Q: Which residue stands out at the binding site of this gammaproteobacterial thioesterase?

A: A phenylalanine on one of the target's strands. Its backbone pairs with a strand of the 70-residue minibinder, while its ring meets both that strand and the binder's helix.

Q: Here is the target: MKPVLSPAEVERLLHDGLPSAAGLRVLELEAGRATIRMPVDASMVRPGGTLSGPMMFAAADSAMYAVILGHLGPELLAVTTDTTIHFLRRPPLRDVDAEARILKLGRRLVICQVEIRTVDEAEPVAVATGTYSLPPRPAPV

And the starting binder: MVKKKRREYHFDIGGMSMTVYVEMTEDEDGNVTAKMRAESDGILNHDDVRDLMMEAFEDLSASFFDEDDS

A model of the two together, with the target as the first chain:
Amino acid sequence: MKPVLSPAEVERLLHDGLPSAAGLRVLELEAGRATIRMPVDASMVRPGGTLSGPMMFAAADSAMYAVILGHLGPELLAVTTDTTIHFLRRPPLRDVDAEARILKLGRRLVICQVEIRTVDEAEPVAVATGTYSLPPRPAPV
Amino acid sequence: MVKKKRREYHFDIGGMSMTVYVEMTEDEDGNVTAKMRAESDGILNHDDVRDLMMEAFEDLSASFFDEDDS
């Protein structure tokens, strides 16, 4: 499979749909894979000095949606049906990269895997899997 | 498994209903896992589903790390 949108086009679509994602960047969009960067600063951190679990879910979901959107195009109506996140380490206050991979691109379901890392760190702080439901697609040409 | 909490959250959006199931667990090593699942009576856009899943997860997450027994 190959992307049908560029990183910039996906980034714009994410910003239009998710106002809180205004600082989010799509760094890579390749066959079956996308990497996004979610900026993090002290104003975004919960008391206690770390990126919250819900914010890591937001990063994972945005990455999964980005890779799916990039391969299926701008009229995507994919909806998250389930997500499982394993929080492996408390992240430092740093921007995060979420790399999503399509594990299965079916007619009605897309299954993805995500690794979340703070920038410049080799080990993930969280890993996730997710399933997106697809509506019936228009008939192909 | 050391700790587990599970909740259902019910939402009404534009005349449709949505239920979000959230489960959080902590194992013996301190690893935390969150599982979320959304069901709706109709077709919702991604942003609405994501926002409601976020809201449900934020609520359970706050209570999960509160260790008070009542």
């Amino acid at each position: 499979m190959k992307p049908v949108l560029s990183p910039a086009e996906v980034e714009r679509l994410l910003h239009d749909g998710l106002p809180s994602a205004a600082g989010l960047r799509v760094l890579e969009l390749e066959a079956g894979r996308a990497t996004i960067r979610m900026p993090v600063d002290a104003s975004m951190v919960r008391p206690g000095g770390t990126l919250s679990g819900p914010m890591m879910f937001a990063a994972a979901d945005s990455a999964m949606y980005a890779v799916i959107l990039g391969h299926l195009g701008p009229e995507l109506l994919a909806v998250t049906t389930d997500t499982t996140i394993h929080f492996l380490r408390r992240p430092p206050l740093r921007d995060v990269d979420a790399e999503a991979r399509i594990l299965k691109l079916g007619r009605r379901l897309v299954i993805c895997q995500v690794e979340i890392r703070t920038v410049d760190e080799a080990e993930p702080v969280a890993v996730a899997t997710g399933t997106y439901s697809l509506p019936p697609r228009p008939a192909p040409v | 498994m050391v700790k587990k909490k599970r909740r259902e959250y019910h939402f009404d959006i534009g005349g449709m209903s949505m239920t979000v199931y959230v489960e959080m667990t902590e194992d013996e090593d301190g690893n935390v896992t969150a599982k979320m699942r959304a069901e709706s009576d109709g077709i919702l856009n991604h942003d609405d589903v994501r926002d409601l899943m976020m809201e449900a997860f934020e609520d359970l997450s706050a209570s999960f790390f509160d260790e008070d027994d009542s």

How do they fit together?

A: The binder's third strand hydrogen-bonds along the target backbone from Thr81 to that phenylalanine, Phe87. The binder's helix lies across target Pro54, Phe57, Ala58 and Asp61. All structures and outcomes here are computed, not measured. Each candidate is made from and compared with the reference, the best design so far.

Q: Is binding enhanced by the binder mutation Met54Ile?

A: No, it is predicted to be essentially unaltered. In the helix, methionine touches target Pro54, Phe57 and Ala58. The shorter isoleucine gives up Pro54, apparently at little cost.

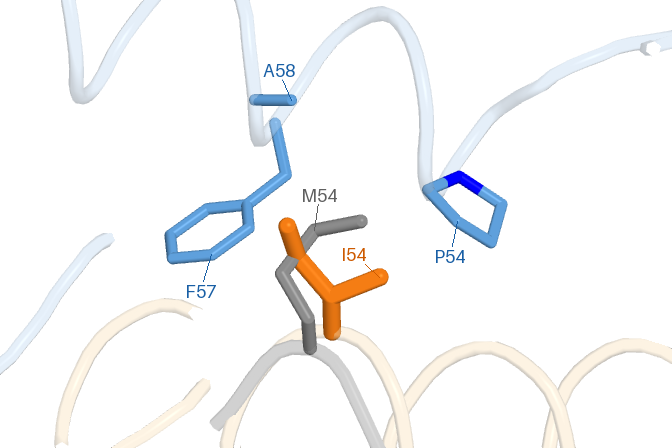
Met54Ile, with the old side chain gray, the new one orange, and target Pro54, Phe57 and Ala58 blue. Here and below, any dashes link polar atoms that lie close in one sampled model; only those that persist from model to model count as bonds in the text.

Q: Thr33Leu with Asp47Met: good idea or bad idea for binding?

A: Neither, really. Predicted binding holds steady. On the strand, leucine still rests against target His86 but cannot make threonine's hydrogen bond. In the helix, methionine keeps target Gly17 and Leu18 and adds Tyr65. Gain and loss may cancel, or both may be minor.

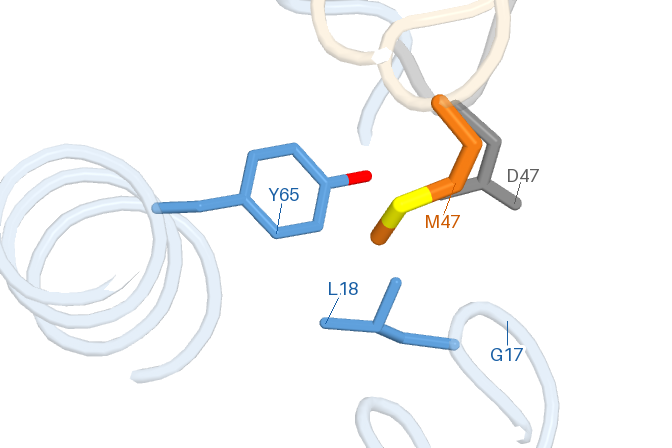
Asp47Met beside target Gly17, Leu18 and Tyr65.

Q: Evaluate Asn31Ser against the reference.

A: It probably matches the reference. This strand asparagine only grazes target Phe87 and Leu88, and serine makes no lasting contact, so there seems little to lose.

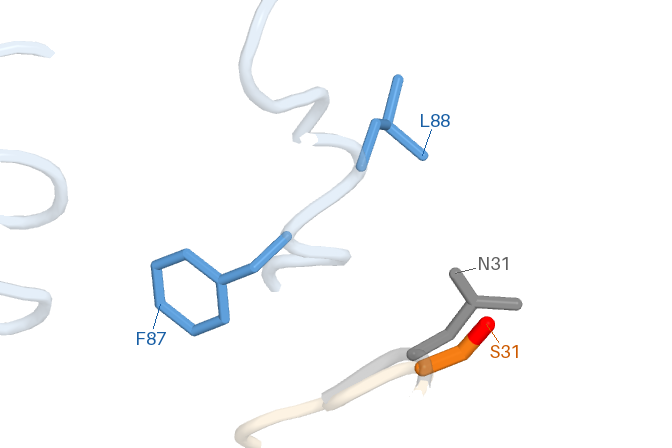
Asn31Ser near target Phe87 and Leu88.

Q: Categorise Ala34Leu: affinity-enhancing, affinity-reducing or affinity-neutral.

A: Affinity-neutral, as modelled. The strand keeps its backbone hydrogen bond to target Ile85, and leucine adds packing against Ile85 and Phe87. The extra contact brings no evident benefit.

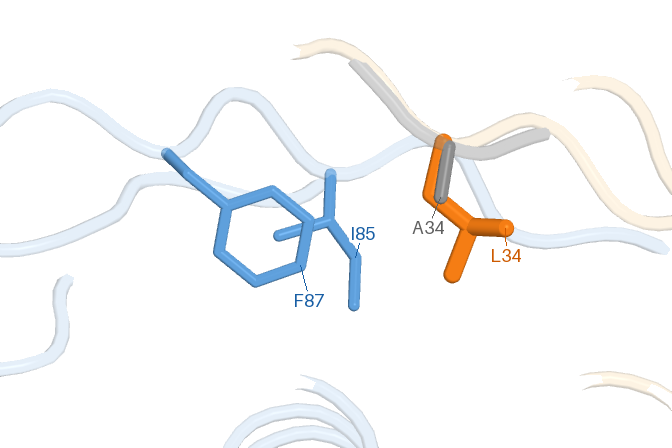
Ala34Leu with target Ile85 and Phe87.

Q: Does Thr33Trp with Arg37His enhance binding?

A: No, computed binding is much the same. Tryptophan lies against target His86 without threonine's hydrogen bond. Further along the strand, histidine retains arginine's contact with target Asp82 and adds hydrogen bonds to it and the Thr81 backbone, for no net gain.

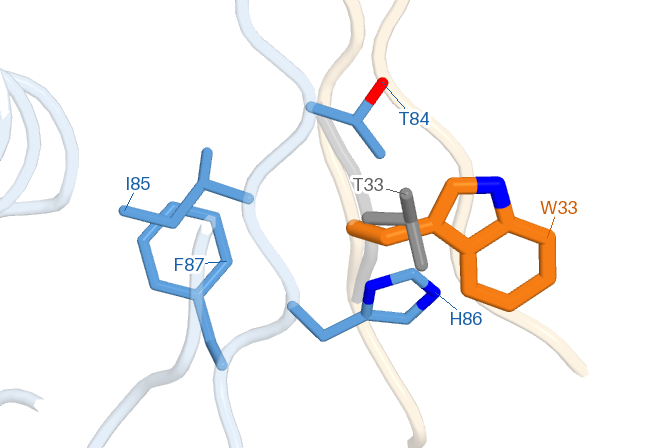
Thr33Trp alongside target Thr84, Ile85, His86 and Phe87.

Q: Is the binder's Phe57Trp a good idea or a bad one?

A: A bad idea; predicted binding drops. This helix phenylalanine sits among target Gly53, Pro54, Phe57 and Phe87. Tryptophan keeps them and also reaches Ile85, so lost contacts are not the explanation. Perhaps the larger ring fits less comfortably.

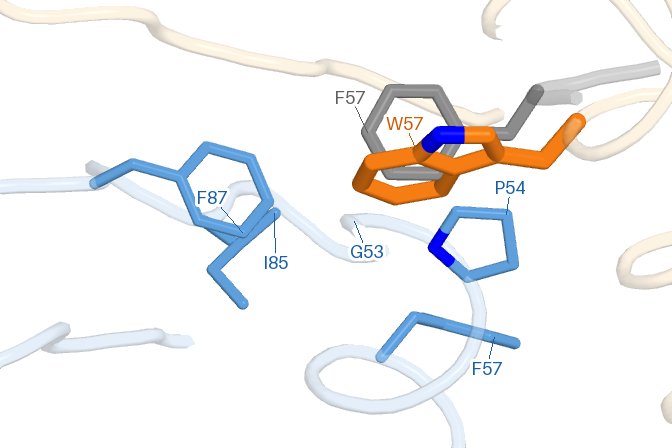
Phe57Trp among target Gly53, Pro54, Phe57, Ile85 and Phe87.

Q: How does Glu58Lys compare with the reference?

A: It probably performs alike. Either helix side chain leans on target Pro54, suggesting that this contact uses the carbon stem and is indifferent to charge.

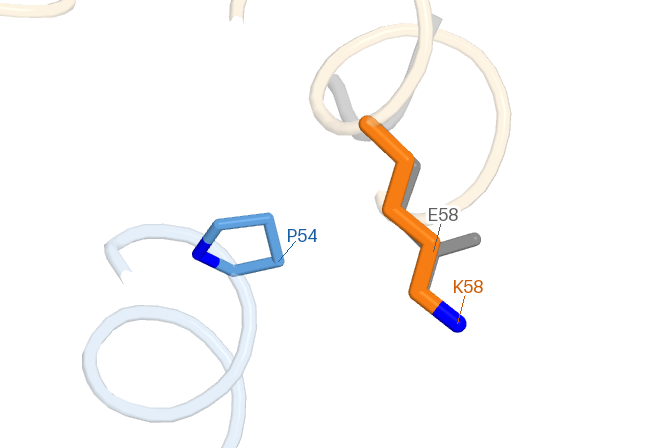
Glu58Lys next to target Pro54.

Q: Which affinity category fits Val32Met with Leu44Val?

A: Neutral, by prediction. Methionine preserves valine's backbone pairing and packing with target Phe87, which binder Ala34 now touches too. At loop position 44, either residue only brushes target Val79.

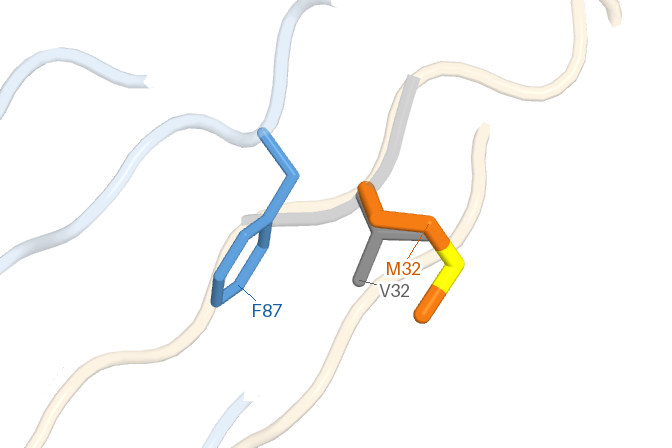
Val32Met against target Phe87.

Q: Is binding enhanced by Glu58Gln?

A: No, it is expected to stay level. Glutamine rests on target Pro54 as glutamate does, again suggesting that charge matters little here. Binder Arg50 gains a hydrogen bond to the backbone of target Ala58, without apparent effect.

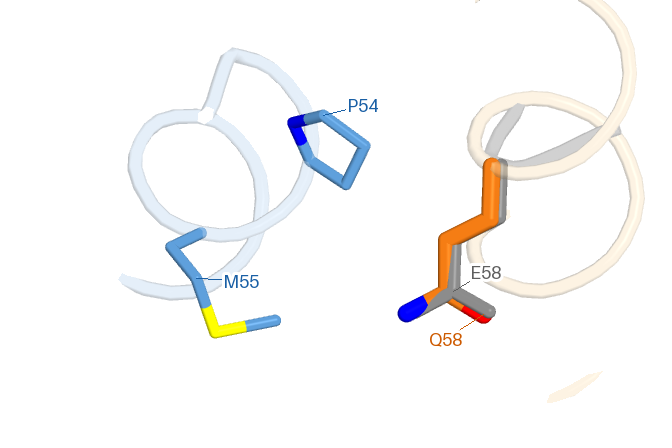
Glu58Gln near target Pro54 and Met55.

Q: Met36Ser: good idea or bad?

A: Bad idea; modelled binding falls. Methionine reaches from the strand to target Phe57, Thr83 and Ile85. Serine keeps only the backbone pairing with Thr83. Target Phe87 also loses binder Phe57, though it gains Ala34. A small polar residue probably leaves this greasy space underfilled.

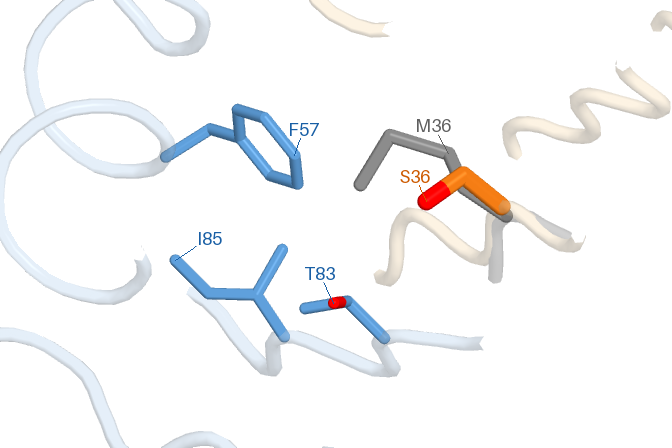
Met36Ser with target Phe57, Thr83 and Ile85.

Q: Evaluate Val32Ala together with Phe57Asn.

A: This candidate probably underperforms the reference. Alanine keeps valine's contacts with target Phe87, but asparagine holds only Pro54, losing target Gly53, Phe57 and Phe87. The missing ring is the likelier cause, although the pair doesn't isolate it.

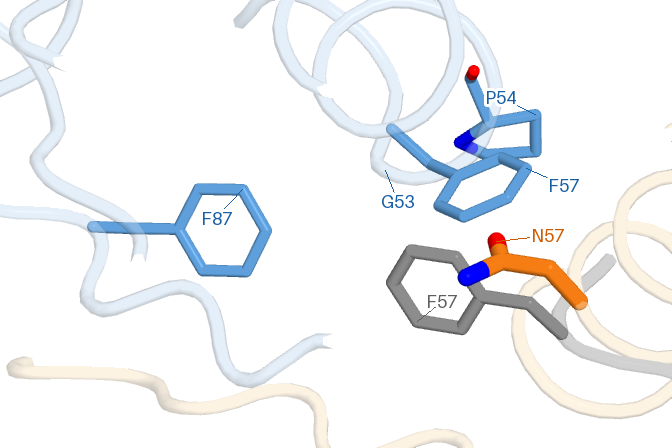
Phe57Asn amid target Gly53, Pro54, Phe57 and Phe87.

Q: Categorise Asn31Met with Phe57Asp.

A: Affinity-reducing, as predicted. Methionine settles against target Leu88, which asparagine only skims, while aspartate retains just Pro54 of the ring's target partners. A charge in that nonpolar hollow is plausibly costly, but the two effects cannot be separated.

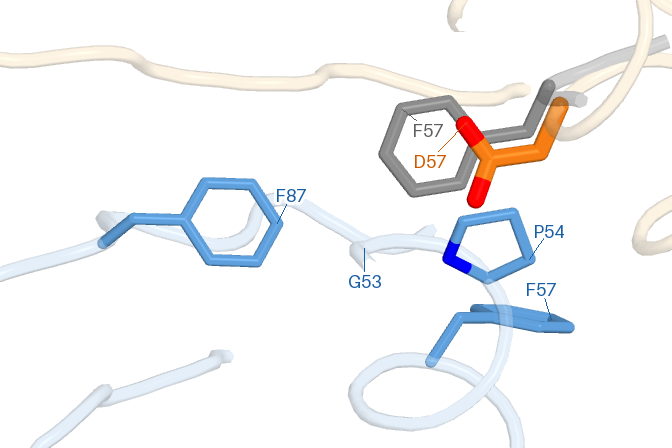
Phe57Asp with target Gly53, Pro54, Phe57 and Phe87.

Q: Does Asn31Leu enhance binding?

A: Yes, predicted binding is enhanced, and this candidate replaces the starting design as the reference. Asparagine's glancing touch on target Phe87 and Leu88 gives way to steady packing against Leu88. A hydrophobic side chain seems to suit these nonpolar neighbours.

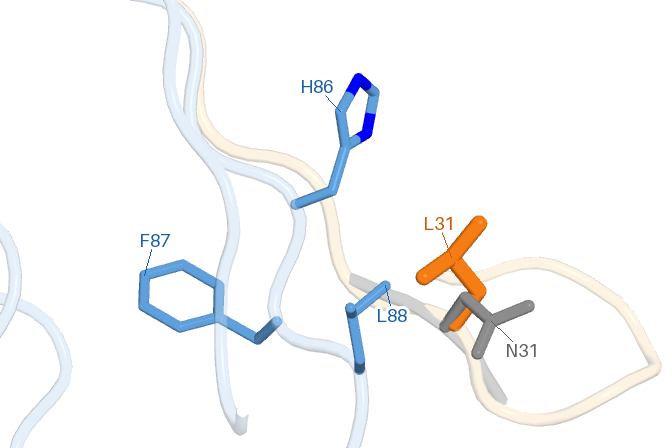
Asn31Leu beside target His86, Phe87 and Leu88.

Q: And Leu31Ile, good idea or bad?

A: Neither; computed binding holds, and leucine stays. Isoleucine loses target Leu88 and only grazes Phe87, while binder Phe65 picks up target Arg46. Hydrophobic character at position 31 may therefore matter more than the particular contact with Leu88.

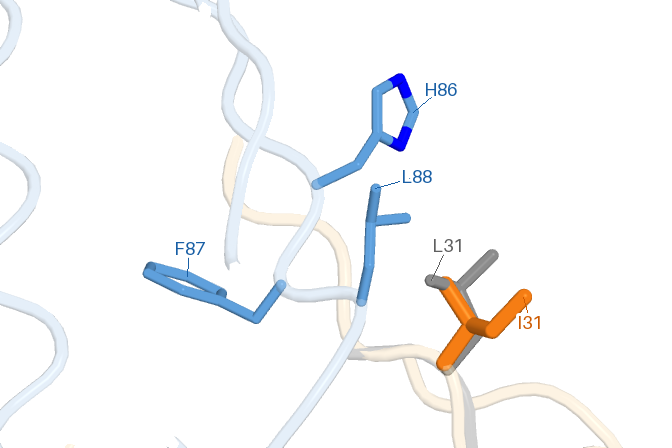
Leu31Ile near target His86, Phe87 and Leu88.

Q: Evaluate Met36Leu with Ser61Glu against the reference.

A: It probably outperforms the reference, and both mutations carry forward. In the helix, serine touches only target Pro54. Glutamate keeps that contact, forms a salt bridge with target Arg46 and hydrogen-bonds to the Gly53 backbone. Leucine retains the backbone pairing with target Thr83 but loses methionine's packing on it and on target Phe57. Elsewhere, binder Ala34 gains target Phe87, and binder Arg50 loses its salt bridge to target Asp61.

The new charge pair may drive the gain, but neither mutation appears alone. Unlike serine at position 36, leucine preserves hydrophobic bulk, which may make the lost packing tolerable.

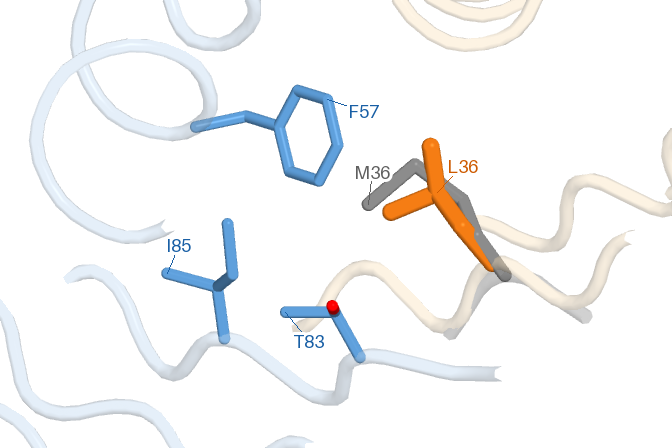
Met36Leu alongside target Phe57, Thr83 and Ile85.

Q: Is Leu52Ala affinity-enhancing, reducing or neutral?

A: Neutral, in the prediction. Neither residue at this helix position makes sustained contact with the target.

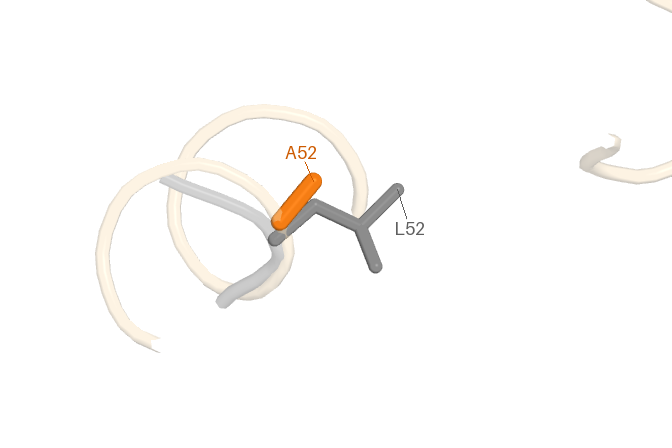
Leu52Ala, with no target residue close enough to draw.

Q: Is binding enhanced by Ser17Lys?

A: No, it is modelled as essentially unchanged. On the binder's second strand, neither serine nor lysine engages the target, so the added charge has no evident partner there.

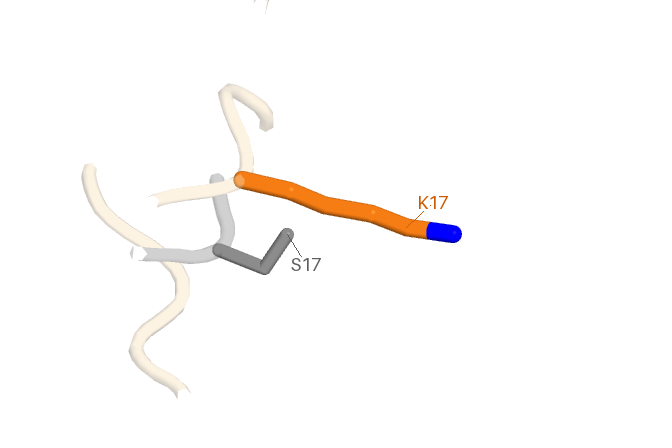
Ser17Lys, with no target residue near enough to show.

Q: Ser17Lys plus Asp47Glu: good idea or bad?

A: Neither, really; expected binding stays put. Lysine again makes no steady contact. Aspartate now only skims target Gly17 and Leu18, whereas the longer glutamate rests on Leu18 and Pro19. Binder Arg50 trades target Leu18 for Ala58 and regains its Asp61 salt bridge, while binder Leu31 slips off target Leu88. These shifts bring no net advantage.

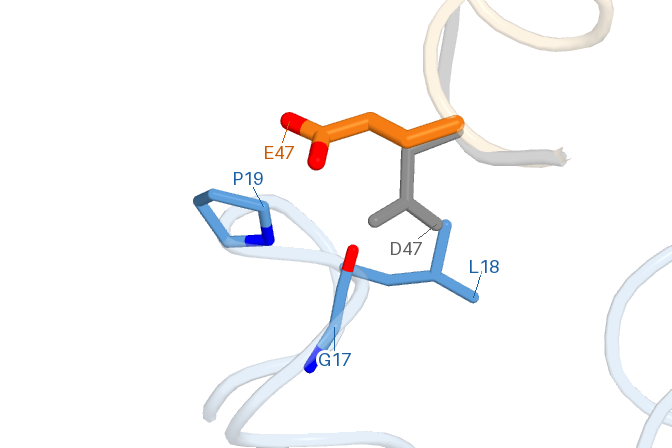
Asp47Glu beside target Gly17, Leu18 and Pro19.

Q: Which design comes out best overall?

A: The one carrying Asn31Leu, Met36Leu and Ser61Glu. It is predicted to bind better than the start, and its interface is modelled with confidence. Its sequence is: MVKKKRREYHFDIGGMSMTVYVEMTEDEDGLVTAKLRAESDGILNHDDVRDLMMEAFEDLEASFFDEDDS

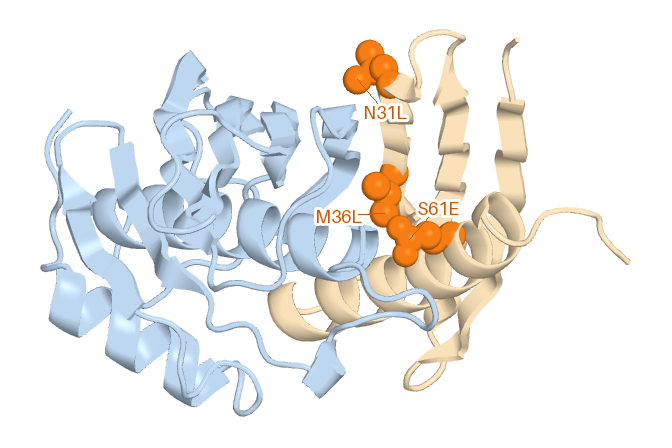
The whole final complex, with the target pale blue, the binder pale orange, and the Asn31Leu, Met36Leu and Ser61Glu side chains as orange spheres.

Q: So what does this target want from a binder?

A: The predictions favor a paired strand with a helix packed beside it. Binder positions 32, 34, 36 and 38 make backbone hydrogen bonds to target Phe87, Ile85, Thr83 and Thr81. That strand accepts varied side chains at 32, 33, 34 and 37, but does best with leucine or isoleucine at 31 and a sizeable hydrophobic residue at 36.

On the helix, they favor phenylalanine at 57, nestled among target Gly53, Pro54, Phe57 and Phe87. They also favor glutamate at 61 facing target Arg46, at least alongside binder Leu36. Binder His46, Val49, Arg50 and Met53 supply further contacts, though no candidate varies them, while positions 47, 54 and 58 show some latitude.

The predictions argue against serine at 36 and tryptophan at 57, and probably against small polar or acidic residues at 57 too. Extra contacts alone do not reliably improve predicted binding.